# Variants of an antibody Fv against a bacterial arginase/agmatinase/formimionoglutamate hydrolase

The target was a bacterial arginase/agmatinase/formimionoglutamate hydrolase.

Target sequence: MDTVRLQGRLICRDSQEAAIVAAHLPQQIELTRAEPGCISFAVDATEDPLVWTVDEEFEDAASFRAHQERVRDSDWGRATERIERAYTIDGL

Starting Fv, with heavy (HC) and light (LC) chains each numbered sequentially: VH: QVQLVQSGAEVKKPGASVKVSCKASGYTFTEYRMHWVRQAPGQGLEWMGYILPHNGFTNYHQNFKDRVTMTRDTSISTAYMELSRLRSDDTAVYYCARDLTPTSYYAGMGPWGQGTTVTVSS VL: DIVMSQSPSSLSASVGDRVTITCKSSQSLDLLGFAHIRLAWYQQKPGKSPKLLIYWVSNLASGVPDRFSGSGSGTDFTLTISSLQPEDFATYYCQQSVLGVTFGQGTKLEIK

Co-folded model of the target and the binder:
Amino acid sequence: MDTVRLQGRLICRDSQEAAIVAAHLPQQIELTRAEPGCISFAVDATEDPLVWTVDEEFEDAASFRAHQERVRDSDWGRATERIERAYTIDGL
Amino acid sequence: QVQLVQSGAEVKKPGASVKVSCKASGYTFTEYRMHWVRQAPGQGLEWMGYILPHNGFTNYHQNFKDRVTMTRDTSISTAYMELSRLRSDDTAVYYCARDLTPTSYYAGMGPWGQGTTVTVSS
Amino acid sequence: DIVMSQSPSSLSASVGDRVTITCKSSQSLDLLGFAHIRLAWYQQKPGKSPKLLIYWVSNLASGVPDRFSGSGSGTDFTLTISSLQPEDFATYYCQQSVLGVTFGQGTKLEIK
């Protein structure tokens, strides 16, 4: 079974965007790690206060798509929609 | 009015490097992503990557990651693309293109620079 | 990469004709659940820079005539020109920006 792995960075423009990430991230982590098929989900601060690293892994394409659908309709998805994402995805 | 004006045509030998400039005017340079796209003679459009001018972060297409460097000088509102270890199949017109909007919604690219022809021949 | 496949590769038509160009992606462009489907269409004439026509599937860029329209979802997208004008003979490209950026290979629209 091929896993799906998303890796990259969230790159905030300013401290307002960074505050949005910090405020919504705990719930996003909690909800994502509880999803069926989530193997791992990490969003970590870096030495640059405007940049987070993202590393996600899901059991298959179906669980990854279900995750993306939930994110679209979530407080996290709405609040962070405009934040720059530089991602790669393997396993699709 | 928004304009992107690129540096002039270049002729290079295989193994050399080329650095193309793109001077922006008519808008706040640091608010918009700048893309680089090339087009070989008779071929389609090939995205090379972008730079975020406000902080210098770059996102390169895998095919160019080892050979391309995108930079900018915000004091003169100019973006640069340097391609190293040139090969004959790097012969193309190289365009800079601004995002349409200042957000990460990716609403397409416009305006475009006029293009810079780079010819690589031995 | 998300591969964008256009059809037809070339097409001959007369002024006044209705023309449809299709673009098919190798992955659903709703893959990451963004609020907008990041699909755009460009027009390019020989020796000129590309010009943005449509973004987010169906939104006309500023100054683009309303004879151009876009539609589609998932993996299948279309550009329609309802009544061709002489200035519409060009090459057309679709483009995704969900994962990086890739363009379709182009569709050359020629006068019959």

All structures and outcomes described here were computed, and none was measured experimentally.

## 1. HC Phe57Tyr

HC Phe57, in CDR-H2, lay against target Arg9, Ile11 and Val51, all strand residues. Should the binder carry Phe57Tyr, its affinity was predicted to hold steady. Tyrosine kept the contacts with Ile11 and Val51, lost Arg9 and hydrogen-bonded to target Asp48, apparently an even exchange. The starting design remained the current lead.

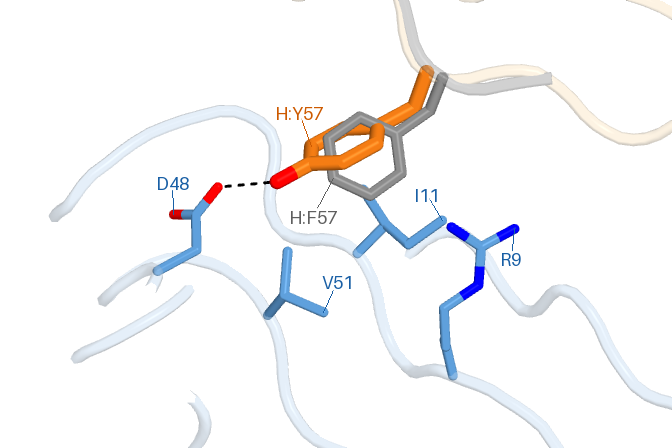
HC Phe57Tyr, with the old side chain in gray, the new one in orange and target Arg9, Ile11, Asp48 and Val51 in blue. Dashes in these pictures mark polar contacts in a single prediction; only those that persist from model to model count as bonds in the text.

## 2. LC Leu31Tyr

LC Leu31, in CDR-L1, rested on a hydrophobic patch formed by target Phe64, Ile89 and Leu92. The predicted outcome of Leu31Tyr for engagement of the target was a large loss. The mutant could not be placed reliably, so its contacts were unknown, but a bulky ring with a polar hydroxyl may have fitted the patch poorly.

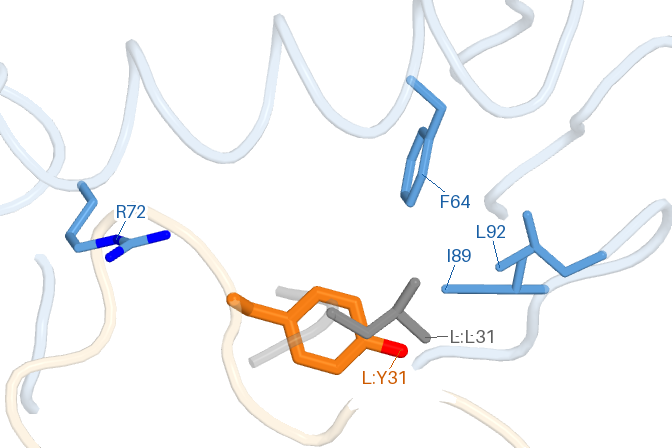
LC Leu31Tyr superimposed on the earlier complex, with target Phe64, Arg72, Ile89 and Leu92.

## 3. LC Leu31Val

The same leucine, in contact with target Phe64, Ile89 and Leu92, was changed to valine. When it came to this mutant, modelled binding became far worse, and again no dependable structure emerged. Valine is hydrophobic but shorter and β-branched. Together with the tyrosine result, this suggested that the patch required leucine's particular reach and shape.

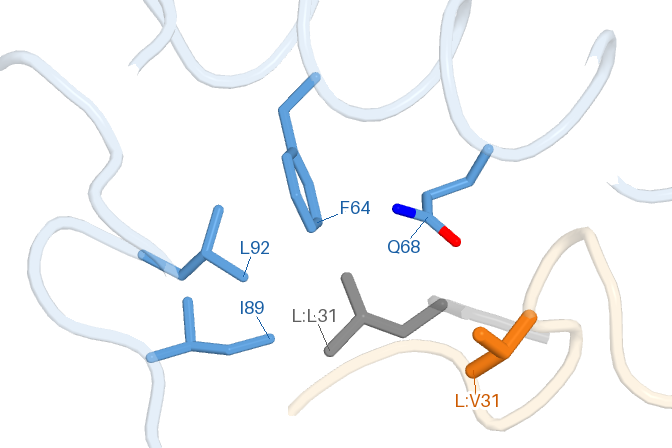
LC Leu31Val superimposed on the earlier complex, with target Phe64, Gln68, Ile89 and Leu92.

## 4. HC Thr30Trp

HC Thr30, in CDR-H1, made no consistent contact with the target. With Thr30Trp in the binder, affinity was expected to stay about level. Tryptophan found no partner either, and probably lay too far away to matter. Elsewhere, LC Asp30 gained a backbone hydrogen bond to target Arg72, while HC Tyr50 lost its packing against target Glu84.

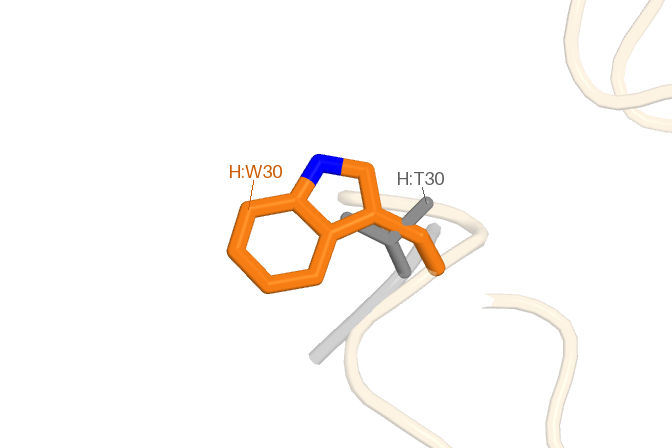
HC Thr30Trp, with no target residue near enough to be drawn.

## 5. HC Tyr105Ser

HC Tyr105, in CDR-H3, leaned on Glu81 and Arg82 in a target loop. The computed outcome of Tyr105Ser was essentially no change in binding. Serine held neither contact, and neighbouring HC Ser104 lost its hydrogen bond to the Arg82 backbone. The aromatic ring therefore seemed to contribute little against these flexible, charged residues.

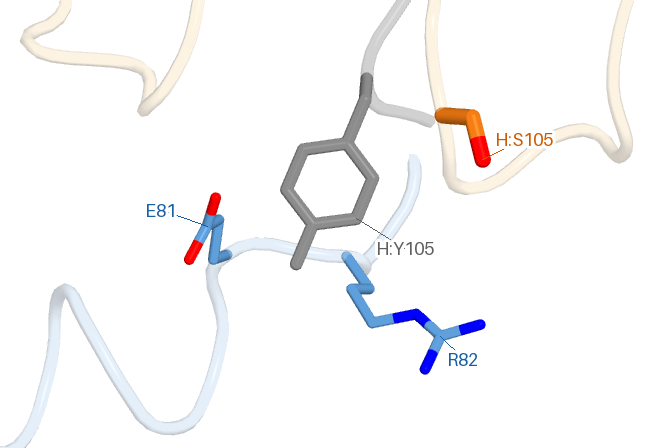
HC Tyr105Ser beside target Glu81 and Arg82.

## 6. HC Glu31Gln

HC Glu31, in CDR-H1, only grazed target Arg13. As for Glu31Gln, predicted binding stayed about where it was. Glutamine had no persistent contact, although packing shifted elsewhere, with HC Phe57 reaching target Ala86 and LC Phe34 reaching target Arg85. Any attraction between the original carboxylate and Arg13 was presumably weak.

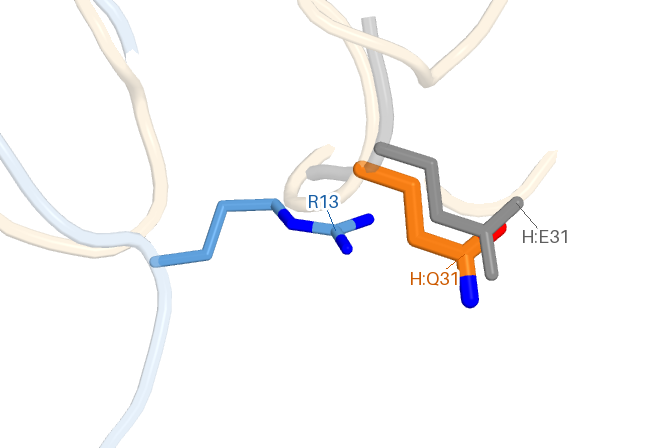
HC Glu31Gln beside target Arg13.

## 7. LC Leu32Ser

LC Leu32, in CDR-L1, spanned the target's helical Phe64 and Gln68 and its strand residue Ile89. Should the binder carry Leu32Ser, its affinity was predicted to fall sharply. The resulting complex was too uncertain for contacts to be assigned. A small polar side chain probably could not cover the nonpolar surface that this leucine shared with LC Leu31.

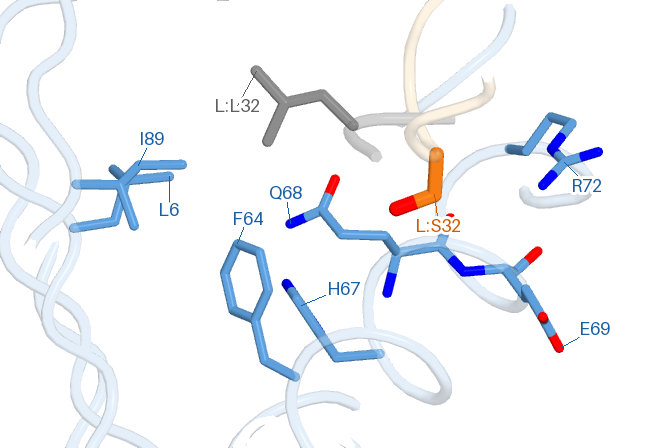
LC Leu32Ser superimposed on the earlier complex, among target residues including Phe64, Gln68 and Ile89.

## 8. HC Thr103Ser

HC Thr103, in CDR-H3, sat against target Arg82. The modelled effect of Thr103Ser on engagement was negligible. Serine gave up that contact and merely brushed target Arg13, while HC Asn59 met target Ala86. The threonine methyl group appeared dispensable.

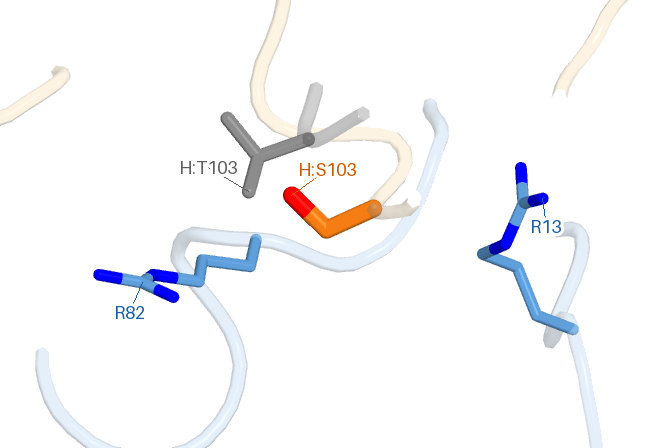
HC Thr103Ser with target Arg13 and Arg82.

## 9. HC Phe57Met

Phe57Met put a flexible side chain in place of the HC ring that covered target Arg9, Ile11 and Val51. In this case, computed binding remained much the same. Methionine retained only Val51, while elsewhere LC Phe34 contacted target Arg85 and the LC Ala35 backbone bonded to target Glu81. Like tyrosine, methionine pointed to a tolerant position, although these shifts may have offset a loss.

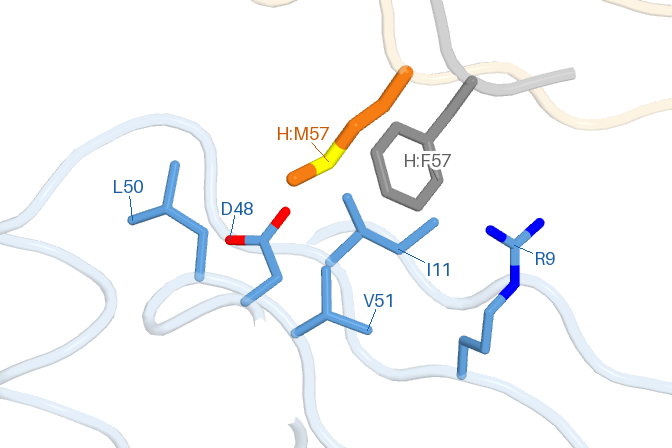
HC Phe57Met with target Arg9, Ile11, Asp48, Leu50 and Val51.

## 10. HC Thr103Ile

HC Thr103, which touched target Arg82, was changed to the larger, nonpolar isoleucine. Should the binder carry this change, its affinity was expected to hold. Like serine, isoleucine left Arg82 and only skimmed target Arg13, amid scattered gains and losses elsewhere. Both mutants implied that this position's contact with Arg82 mattered little.

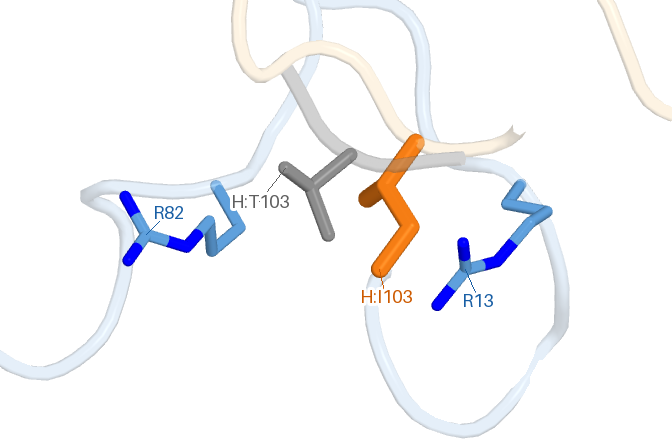
HC Thr103Ile with target Arg13 and Arg82.

## 11. HC His54Ala

HC His54, in CDR-H2, lay alongside target Arg13, a loop residue. The predicted outcome of His54Ala was no appreciable change in engagement. Alanine made no lasting contact, so the imidazole probably added little. The starting design was still the current lead.

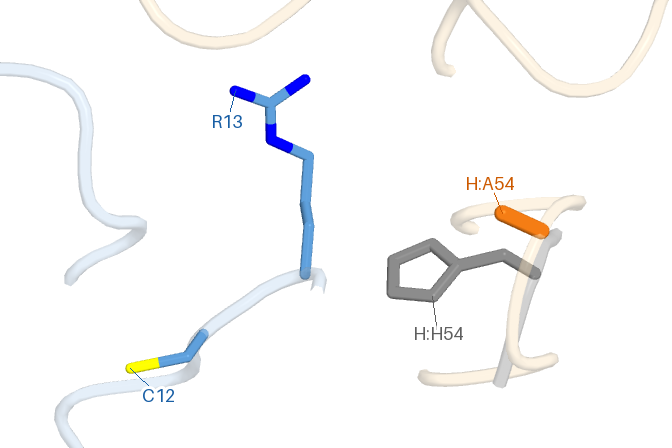
HC His54Ala with target Cys12 and Arg13.

## 12. HC Ser104Arg and LC Leu32Ile

This mutant combined HC Ser104Arg with LC Leu32Ile. The CDR-H3 serine had touched target Arg82 and hydrogen-bonded to its backbone and to Glu84, while the leucine had contacted target Phe64, Gln68 and Ile89. When it came to this pair, predicted binding became far worse, and no trustworthy arrangement was obtained. Arginine may have crowded the target loop, or isoleucine's branching may have spoiled the hydrophobic fit, but the two effects could not be separated.

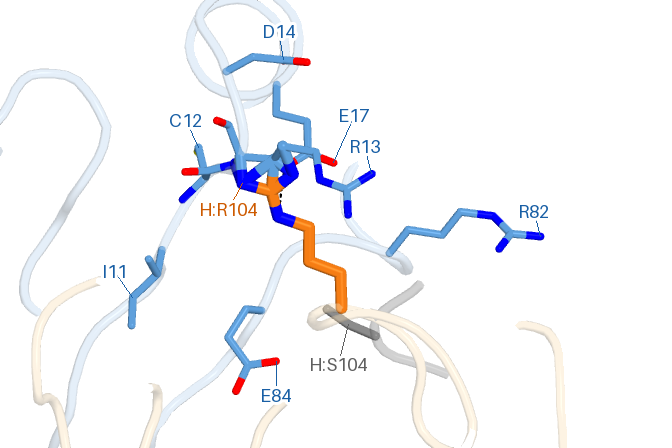
HC Ser104Arg among target residues including Arg13, Arg82 and Glu84.

## 13. HC Arg33Lys and HC Tyr105Leu

HC Arg33, in CDR-H1, formed a salt bridge with target Glu84, and HC Tyr105 rested on target Glu81 and Arg82. Should the binder carry both Arg33Lys and Tyr105Leu, its affinity was predicted to rise, and this mutant became the current lead. Lysine preserved the salt bridge, while leucine touched only Glu81. HC Ser104 gained packing against Glu84 as HC Tyr50 lost it. The shorter cation may have fitted better beside the carboxylate, but this mutant alone could not assign credit to either change.

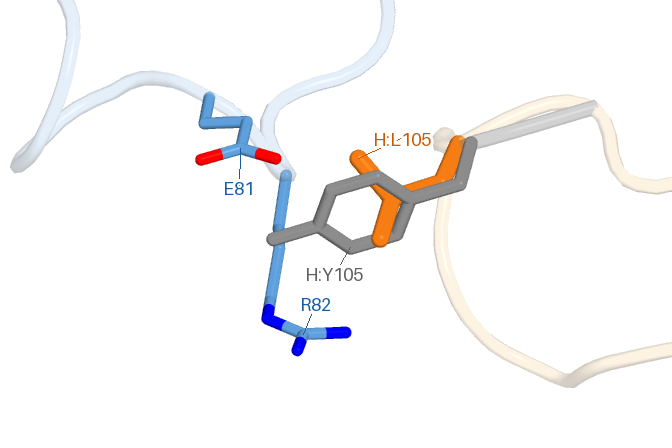
HC Tyr105Leu with target Glu81 and Arg82.

## 14. LC Leu99Tyr

LC Leu99, in CDR-L3, abutted target Ile89. The computed outcome of Leu99Tyr for engagement was a large loss relative to the current lead. The mutant's orientation on the target remained unresolved. As at LC position 31, a rigid phenol ring was perhaps too large for the space around Ile89.

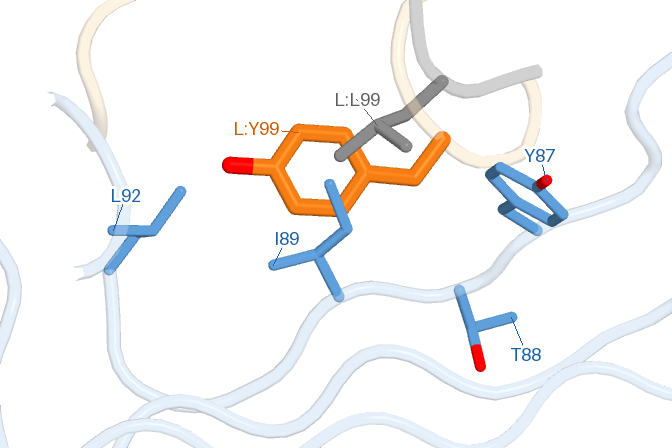
LC Leu99Tyr with target Tyr87, Thr88, Ile89 and Leu92.

## 15. HC Lys33Arg

HC Lys33, salt-bridged to target Glu84, was returned to arginine while HC Leu105 stayed in place. As for this reversal, modelled binding got worse, and lysine was retained. Arginine still formed the bridge, but HC Ser104 no longer packed against Glu84. The comparison isolated a benefit of lysine in this background. Since both residues are cations, the difference probably lay in geometry, with the compact ammonium group leaving more room around Glu84.

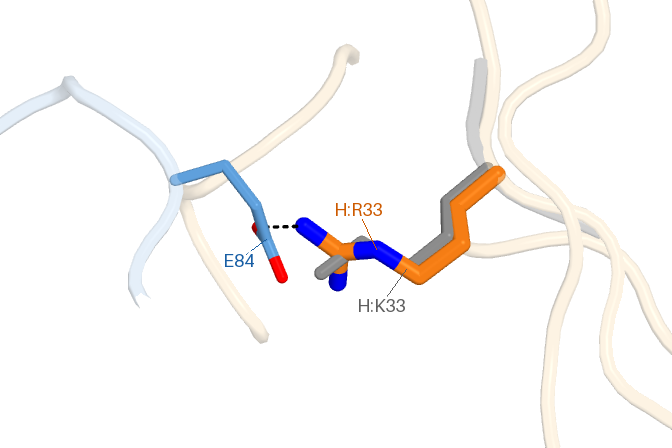
HC Lys33Arg with target Glu84.

## 16. HC Ser104Gly

In the current lead, HC Ser104 hydrogen-bonded to the backbones of target Arg82 and Glu84 and to the Glu84 side chain, and also packed against that residue. The predicted outcome of Ser104Gly for engagement was an improvement, and the change was carried forward. Glycine lay only lightly against target Glu81, Arg82 and Glu84, but HC Lys33 gained packing against Glu84, and the LC Gly33 backbone bonded to target Gln68. Removing the side chain may have let the loop settle more favorably. The serine's hydrogen bonds may also have been worth little, since such bonds often merely replace those made with water.

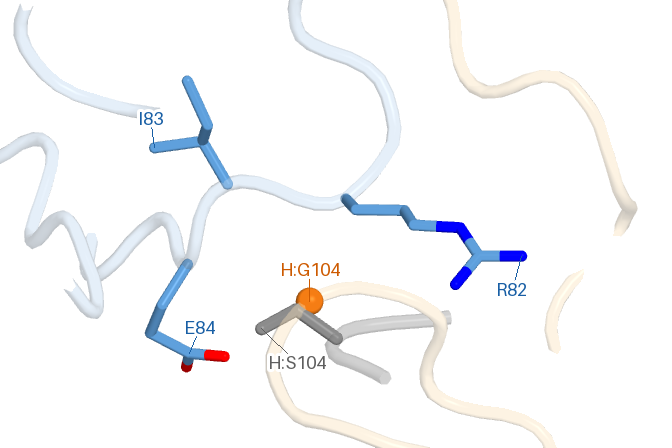
HC Ser104Gly with target Arg82, Ile83 and Glu84.

## 17. HC Asn55Ile

HC Asn55, in CDR-H2, made only glancing contact with target Ile11. When it came to Asn55Ile, predicted binding got better, and the mutant became the current lead. Isoleucine lightly touched target Ile11, Asp48, Leu50 and Val51, while HC Leu105 lost contact with target Glu81. A nonpolar side chain plausibly suited this largely hydrophobic surface better than an amide, although such faint contacts did not fully explain the gain.

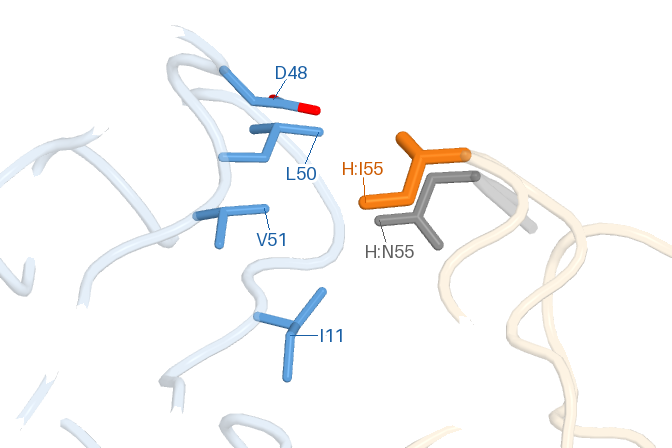
HC Asn55Ile with target Ile11, Asp48, Leu50 and Val51.

## The final design and the target's preferences

The best design overall carried HC Arg33Lys, Asn55Ile, Ser104Gly and Tyr105Leu. It was predicted to bind far better than the start, and its interface was modelled with confidence.

Final sequence: VH: QVQLVQSGAEVKKPGASVKVSCKASGYTFTEYKMHWVRQAPGQGLEWMGYILPHIGFTNYHQNFKDRVTMTRDTSISTAYMELSRLRSDDTAVYYCARDLTPTGLYAGMGPWGQGTTVTVSS VL: DIVMSQSPSSLSASVGDRVTITCKSSQSLDLLGFAHIRLAWYQQKPGKSPKLLIYWVSNLASGVPDRFSGSGSGTDFTLTISSLQPEDFATYYCQQSVLGVTFGQGTKLEIK

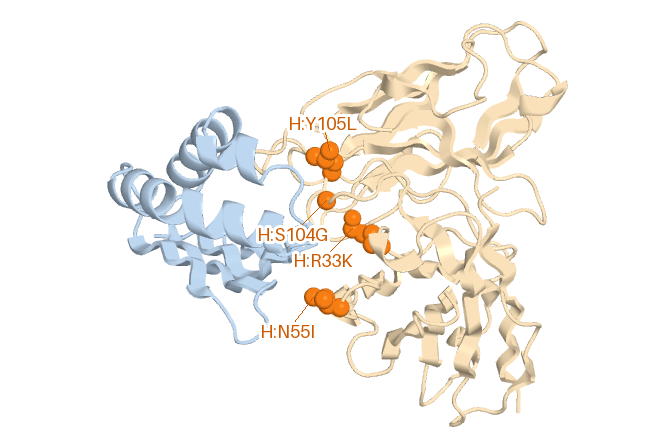
The final complex, with the target in pale blue, the binder in pale orange and side chains differing from the start as orange spheres.

The predictions favored a binder that engaged two regions. The first was the hydrophobic surface around target Phe64, Ile89 and Leu92, covered by LC Leu31, Leu32 and Leu99. Leucine was preferred to every alternative tested singly: tyrosine or valine at LC 31, serine at LC 32 and tyrosine at LC 99 each caused a large predicted loss.

The second centred on target Glu84, which in the final model formed a salt bridge with HC Lys33 and hydrogen bonds with HC Tyr50 and Tyr106, although these tyrosines were never varied. Here the predictions favored lysine over arginine at HC 33 and glycine over serine at HC 104, whose backbone bonded to that of target Arg82 in the final complex. Arginine at HC 104 was disfavored in combination with LC Leu32Ile, but was never tested alone.

Beyond these regions, isoleucine was favored over asparagine at HC 55, whereas HC 30, 31, 54, 57, 103 and 105 tolerated the changes tried, and no separate benefit of HC Leu105 was established. Overall, the predictions favored keeping the LC leucines, offering Glu84 a compact cation and avoiding bulk beside it.